The target was a PTS EIIB type-3 domain-containing protein from Lactococcus.

Target sequence: MGLFGKKKQTVPESAPIIAEEVTEKVAVNPINSAGKALVIKIFCAGGFSTSLWALKTEEALHQQGISGTVSAYPVAEIETEGANADAILIGPQTRYVEADAKKAYPDKIIEVVPFTIFGRVDGEANIKYLKEIGVI

Starting minibinder sequence: DDDEFDDLMTKILKAKTRKKFKKTAKSILKFIKRSDEKLFYLNLFLESIKDDEKVVKYKDVLEDFVEELKNDDELGSKYDFAKKFIKKIEKKQ

Co-folded model of the target and the binder:
Amino acid sequence: MGLFGKKKQTVPESAPIIAEEVTEKVAVNPINSAGKALVIKIFCAGGFSTSLWALKTEEALHQQGISGTVSAYPVAEIETEGANADAILIGPQTRYVEADAKKAYPDKIIEVVPFTIFGRVDGEANIKYLKEIGVI
Amino acid sequence: DDDEFDDLMTKILKAKTRKKFKKTAKSILKFIKRSDEKLFYLNLFLESIKDDEKVVKYKDVLEDFVEELKNDDELGSKYDFAKKFIKKIEKKQ
């Protein structure tokens, strides 16, 4: 077990767009703090539809060239799983946890997802929504 | 428009009295009846309220809501589904 398989030339999450003018060289430089991989978590009652929402949103992020993950969790796990999230999304059916989430994580983006955004599971609309609430 | 539906859903889930719940349910039905996406909004409404405790408490309001679906040709095609859906809400006991 003495191997460490992780190298640093891996995932640069802070690649700024500026790389383009000269030669992208700066390129997606992972050391640049501007582009970290986003960690977006949606908390709800659970079940298949929340996992599908997370999957489709993550696919849409990647189609836009944005590094990150979107994962679904039960609301009961918000205090343990929310700590490393860049954005905490709350399913519309469990909006009652919003106040407690904001109390636990006062400096994070915390939003209740609108019913139609949650229900349509439209990747393009979901990315637009994430931009509107300041996550991307 | 999705924003109007989202506002109505927020209102019905926050309703604290039968009168407010019933009024908002009627507004949701009216919205759905005039929509170009009737079946989408109907399904989203039913799925969004199914676990709310007020659905059991004010079940008669939802039963009336479902009976009104027969008055629209497109929504009427989902009457049997919606009726069974409301009945299932009680079966989890």

All structures and binding effects described here were computed, and confirming them would take experiments.

The first candidate, L44V, was expected to reduce affinity. Leu44, on the binder's third helix, rested against the target's Phe115 and Thr116. Valine kept only the Phe115 contact, probably because it was too short to span both, and leucine stayed.

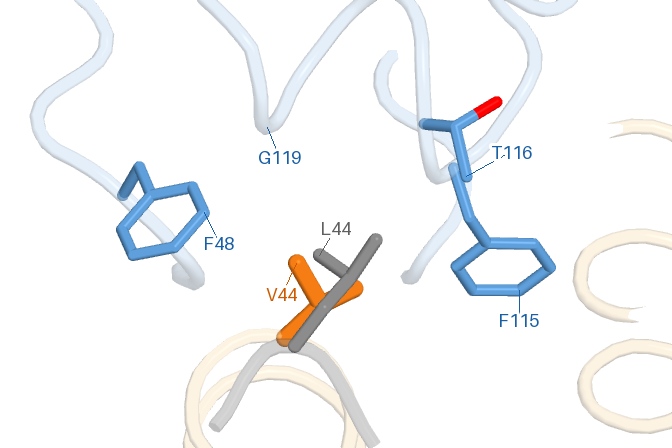
L44V is shown with the old side chain in gray, the new one in orange, and target residues Phe48, Phe115, Thr116 and Gly119 in blue. Here and below, any dashes link polar atoms that lie close in one sampled model; some don't hold up in repeat predictions, and the text doesn't count them.

D2T, in the binder's first helix, was expected to reduce affinity sharply. Asp2 had lain against the target's Thr116 and formed a salt bridge with its Arg120. With threonine, no reliable binding arrangement emerged, suggesting that the charge pair helped to anchor the binder.

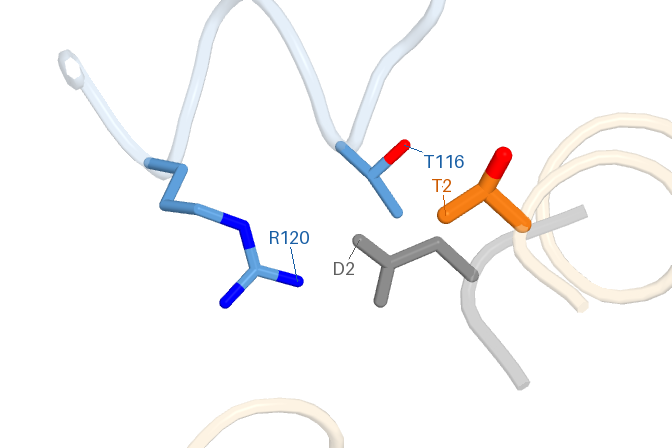
D2T is shown beside the target's Thr116 and Arg120.

L44K brought a large expected reduction in affinity. The binder could no longer be placed with confidence, plausibly because a charged lysine was costly to bury where leucine had covered the target's Phe115 and Thr116.

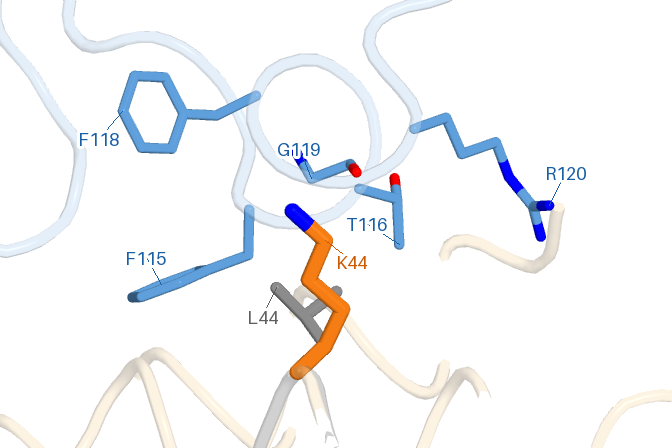
L44K is laid onto the earlier design's pose, near target residues Phe115, Thr116, Phe118, Gly119 and Arg120.

With D36K/D51E, predicted affinity was essentially unchanged. Neither binder position, 36 in a loop or 51 in the third helix, held a steady contact with the target before or after. The starting sequence remained the best design so far.

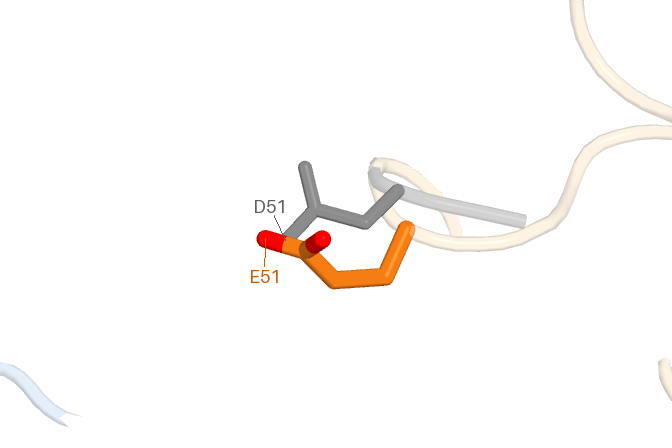
D51E is shown with no target residue near enough to draw.

D6S/L13K was expected to reduce affinity greatly. In the binder's first helix, Asp6 had nestled against the target's Pro114 and Thr116, hydrogen bonding to Thr116 and to the backbone of both Phe115 and Thr116. The binder's Leu13 had touched Phe115. Shortening the first side chain and charging the second left no dependable complex, and either replacement could have been responsible.

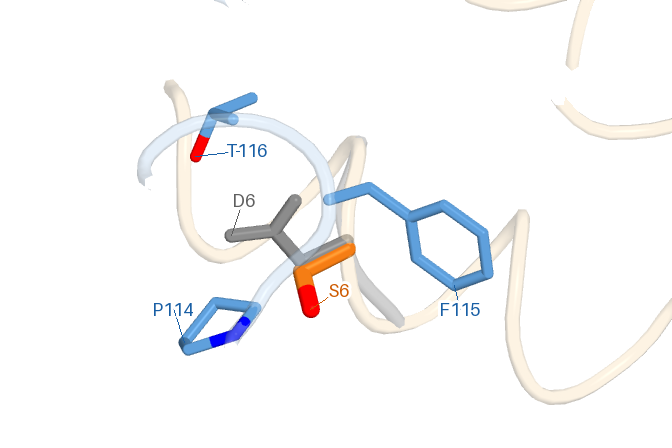
D6S is overlaid on the earlier design's pose beside the target's Pro114, Phe115 and Thr116.

The candidate K11E/L44V/K91A was expected to reduce affinity. Binder positions 11 and 91, in the first and fifth helices, made no lasting contact, while Val44 again kept the target's Phe115 and lost Thr116. The binder shifted, bringing its Phe40 against Thr116. The result resembled that of L44V alone, although the other replacements may have contributed.

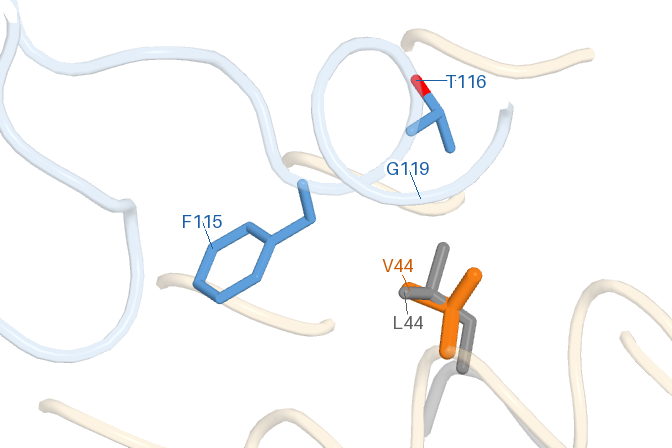
L44V is shown with the target's Phe115, Thr116 and Gly119.

E47Q was expected to leave affinity about where it was. This third-helix residue hydrogen bonded to the target's Gln93 through its own backbone, and glutamine preserved the bond, which probably explained why the charge was dispensable. The replacement was not carried forward.

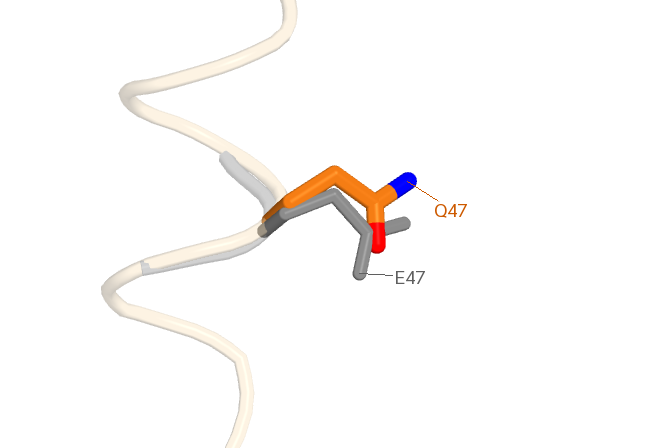
E47Q is shown without target residues, none being close enough to draw.

For F5R/E37K/F40N, the expected reduction in affinity was large, and no convincing complex was obtained. The binder's first-helix Phe5 had only grazed the target's Thr116. Its loop residue Glu37 had formed a salt bridge with the target's Arg120, and its third-helix Phe40 had covered Gly119 and Arg120. Adding positive charge near that arginine while removing an aromatic cover was a likely cause, but the effects could not be separated.

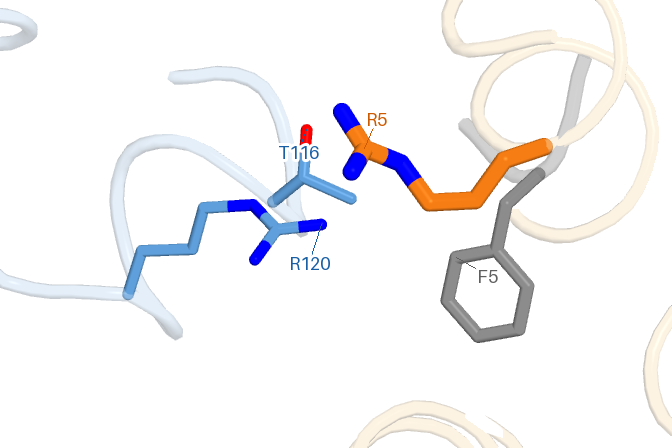
F5R is laid onto the earlier design's pose near the target's Thr116 and Arg120.

F5W alone was expected to reduce affinity severely, and it left the binder's placement uncertain. The glancing contact between Phe5 and the target's Thr116 did not explain so large an effect. Perhaps the bigger ring disturbed the seating of the first helix.

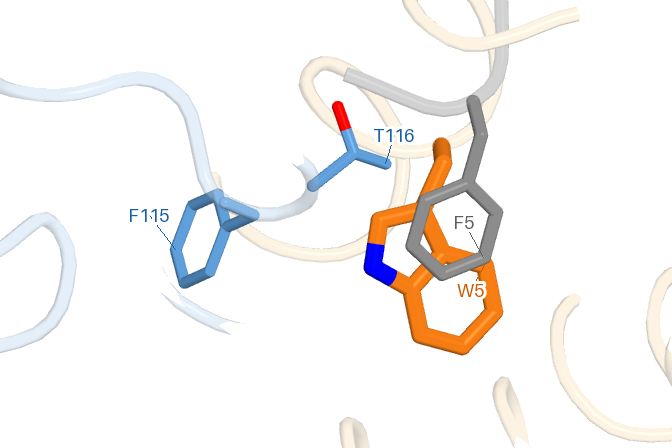
F5W is shown next to the target's Phe115 and Thr116.

D2E/L13I/F40L was also expected to reduce affinity greatly. The original binder residues had met the target at Thr116 and Arg120, at Phe115, and at Gly119 and Arg120, respectively. Each replacement preserved charge or hydrophobicity, yet no trustworthy pose remained, suggesting that length or shape mattered at one or more of these positions.

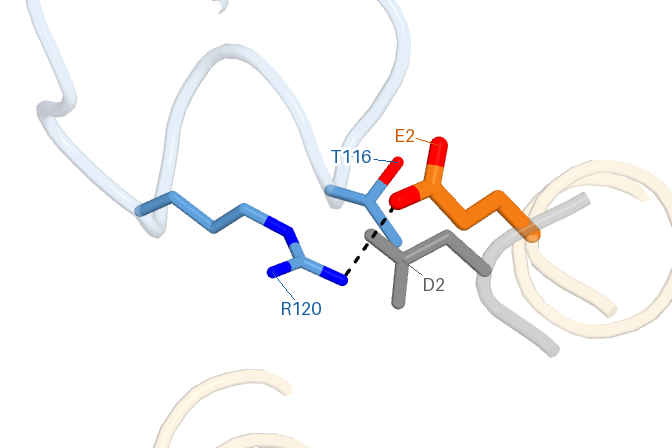
D2E is shown with target residues Thr116 and Arg120.

L13F/E63R was expected to enhance affinity. Where the binder's Leu13 had touched only the target's Phe115, phenylalanine reached Gln93 as well. Position 63, in the binder's fourth helix, had no stable target contact in either form. The broader aromatic surface was therefore the likelier explanation, though it was not tested alone. Both replacements entered the best design so far.

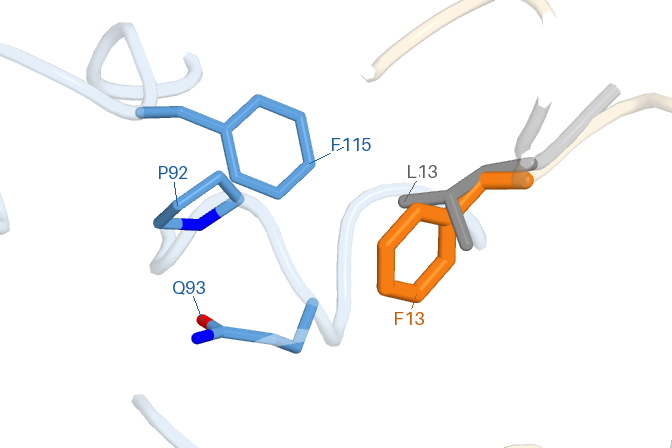
L13F is shown among the target's Pro92, Gln93 and Phe115.

On that background, E47Y was expected to reduce affinity. The binder's Glu47 no longer contacted the target consistently, and neither did tyrosine, while the neighboring Ser48 gained a hydrogen bond to the target's Gln93. These contacts did not account for the decline, and glutamate was retained.

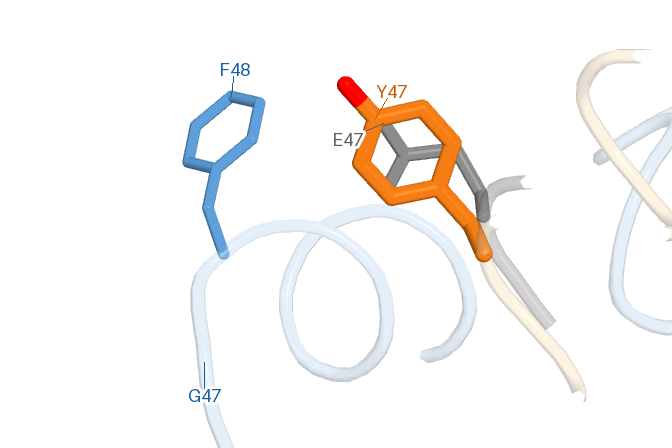
E47Y is shown with the target's Gly47 and Phe48.

T10N/K19E/D51E was expected to enhance affinity. In the binder's first helix, Asn10 kept the hydrogen bond that Thr10 had by then formed with the target's Arg95, while position 19 in the second helix remained without a steady contact. The binder's Glu51 reached the target's Gln93, which Asp51 had not, and Ser48 gained a hydrogen bond to the same residue. The longer side chain may have helped, but D51E had made no such contact alongside D36K, so any benefit seemed to depend on context. All three replacements were carried forward.

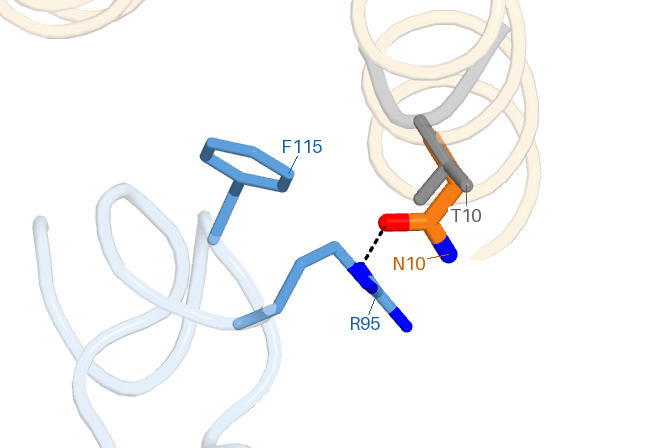
T10N is shown beside the target's Arg95 and Phe115.

A steep reduction in affinity was expected from D6F/N10D, for which no reliable complex emerged. Phenylalanine could not reproduce the hydrogen bonds from the binder's Asp6 to the target's Phe115 and Thr116. That seemed a likelier cause than placing an acid where Asn10 had bonded to the target's Arg95, although neither replacement was isolated.

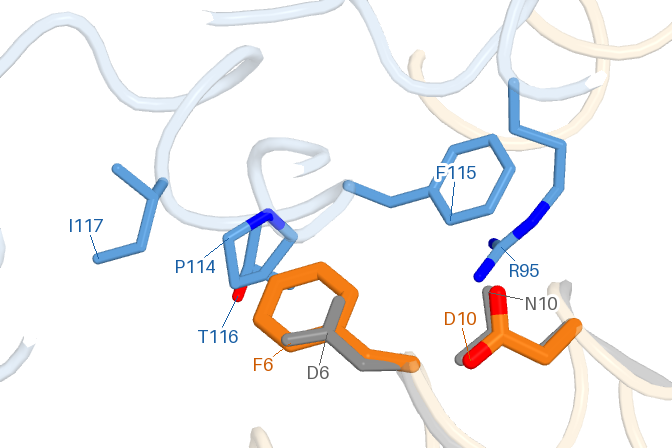
D6F/N10D is overlaid on the earlier design's pose with target residues Arg95, Pro114, Phe115, Thr116 and Ile117.

S48T, in the binder's third helix, was expected to reduce affinity. Like serine, threonine sat against the target's Gln93 and Phe115, but it lost the hydrogen bond to Gln93. Its extra methyl group may have fitted awkwardly there, and serine stayed.

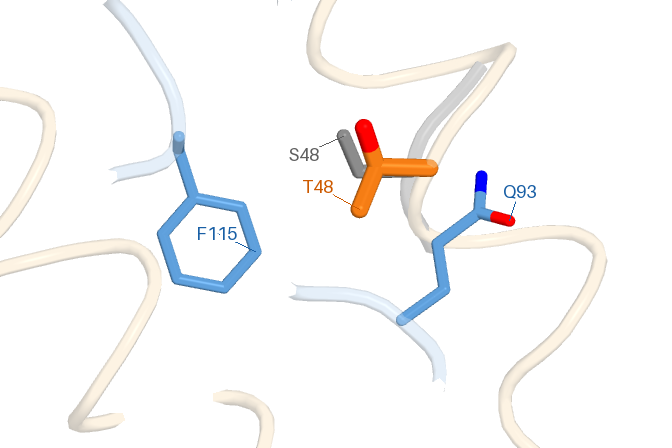
S48T is shown with the target's Gln93 and Phe115.

D2L/D6M/F40E was expected to reduce affinity drastically, and the binder had no well-defined position. These replacements removed the groups behind Asp2's salt bridge to the target's Arg120, Asp6's hydrogen bonds to its Phe115 and Thr116, and Phe40's packing over its Gly119 and Arg120. Any of those losses could have contributed.

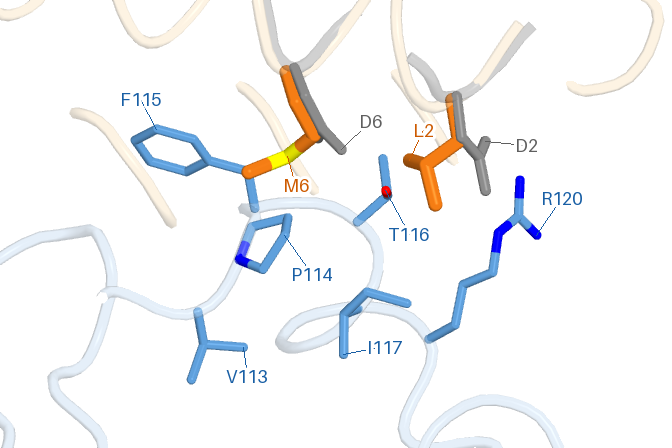
D2L and D6M are laid onto the earlier design's pose near the target's Val113 to Ile117 stretch and Arg120.

M9I/F13Y carried a large expected reduction in affinity. In the binder's first helix, Ile9 still touched the target's Phe115, as methionine had, but Tyr13 left Gln93 and Phe115 for the target's Arg95. Gln93 also lost its hydrogen bond with the binder's Ser48 and its contact with Glu51, while gaining a bond with Glu47. The added hydroxyl may have displaced the ring, though the branched isoleucine could have shared the blame.

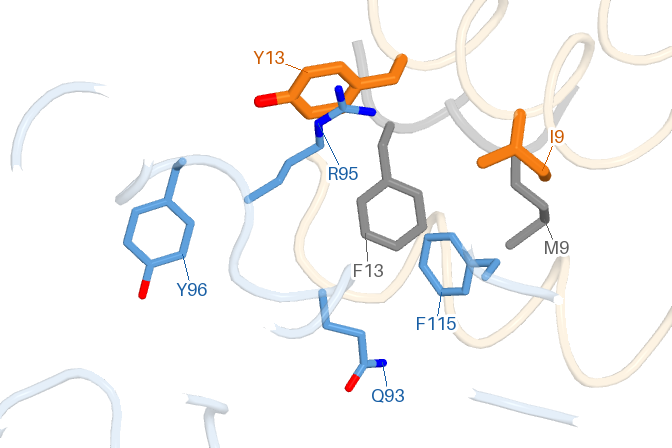
M9I/F13Y is shown with target residues Gln93, Arg95, Tyr96 and Phe115.

F5Q/D6W/M9W was expected to reduce affinity greatly. In the best design so far, Phe5 leaned on the target's Thr116, Met9 leaned on its Phe115, and Asp6 hydrogen bonded to both. The candidate gave no credible pose, perhaps because two tryptophans crowded this face of the first helix while its polar anchor was lost.

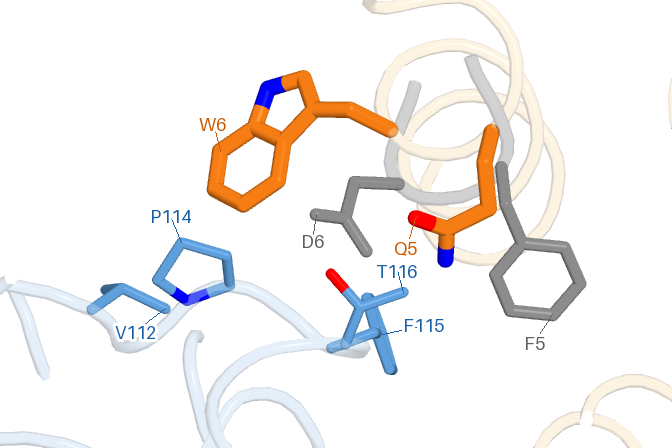
F5Q and D6W are overlaid on the earlier design's pose beside the target's Val112, Pro114, Phe115 and Thr116.

K14D was expected to enhance affinity. Lys14, in the binder's first helix, had placed a positive charge close to the target's Arg95, and aspartate turned that likely repulsion into a salt bridge. The binder's Asn10 also settled against Arg95, while its Ser48 lost the hydrogen bond to the target's Gln93, so that bond was apparently not essential. The gain belonged to this single replacement, which was kept.

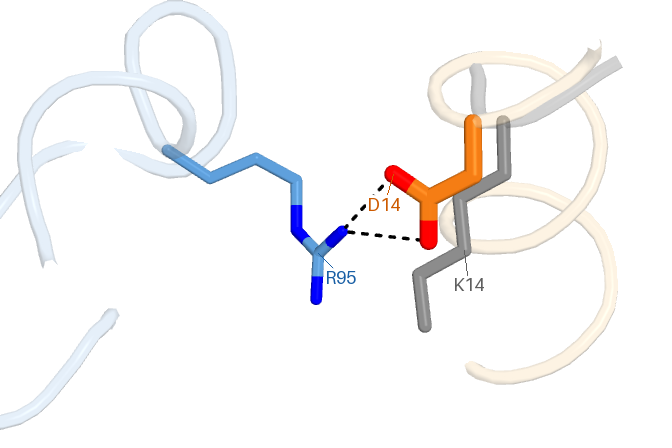
K14D is shown beside the target's Arg95.

The best design overall carried T10N/L13F/K14D/K19E/D51E/E63R. Together these replacements were expected to enhance affinity greatly over the start, and the interface was predicted with confidence.

Final sequence: DDDEFDDLMNKIFDAKTREKFKKTAKSILKFIKRSDEKLFYLNLFLESIKEDEKVVKYKDVLRDFVEELKNDDELGSKYDFAKKFIKKIEKKQ

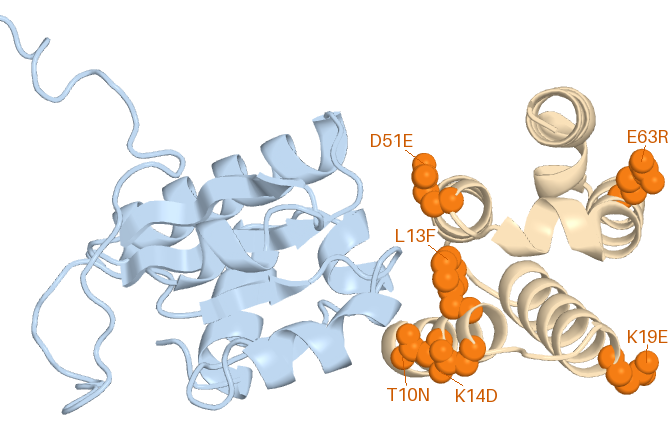
The whole final complex is shown with the target in pale blue, the binder in pale orange, and side chains that differ from the start as orange spheres.

The predictions favored a binder that covered the target's Phe115 with mostly hydrophobic side chains and met its Arg95 and Arg120 with acids. The binder's Met9, Phe13, Leu44 and small Ser48 surrounded Phe115, while Asp6 hydrogen bonded to the target's backbone there and to Thr116. On one side, the binder's Asp2 and Glu37 paired with Arg120, and aromatic Phe40 covered that arginine and Gly119. On the other, the binder's Asp14 and polar Asn10 engaged Arg95, and its Phe13 and Glu51 rested against the target's Gln93.

Single replacements gave the clearest support for aspartate at binder positions 2 and 14, phenylalanine at 5, leucine at 44 and serine at 48; the other preferences rested on contacts and combined replacements. The predictions disfavored a positive charge beside the target's Arg95, a shorter or positively charged side chain at binder position 44, and added bulk at 5 or 48. Every candidate that gave up Asp2, Asp6 or Phe40 was expected to bind far more weakly, even when the replacements looked conservative.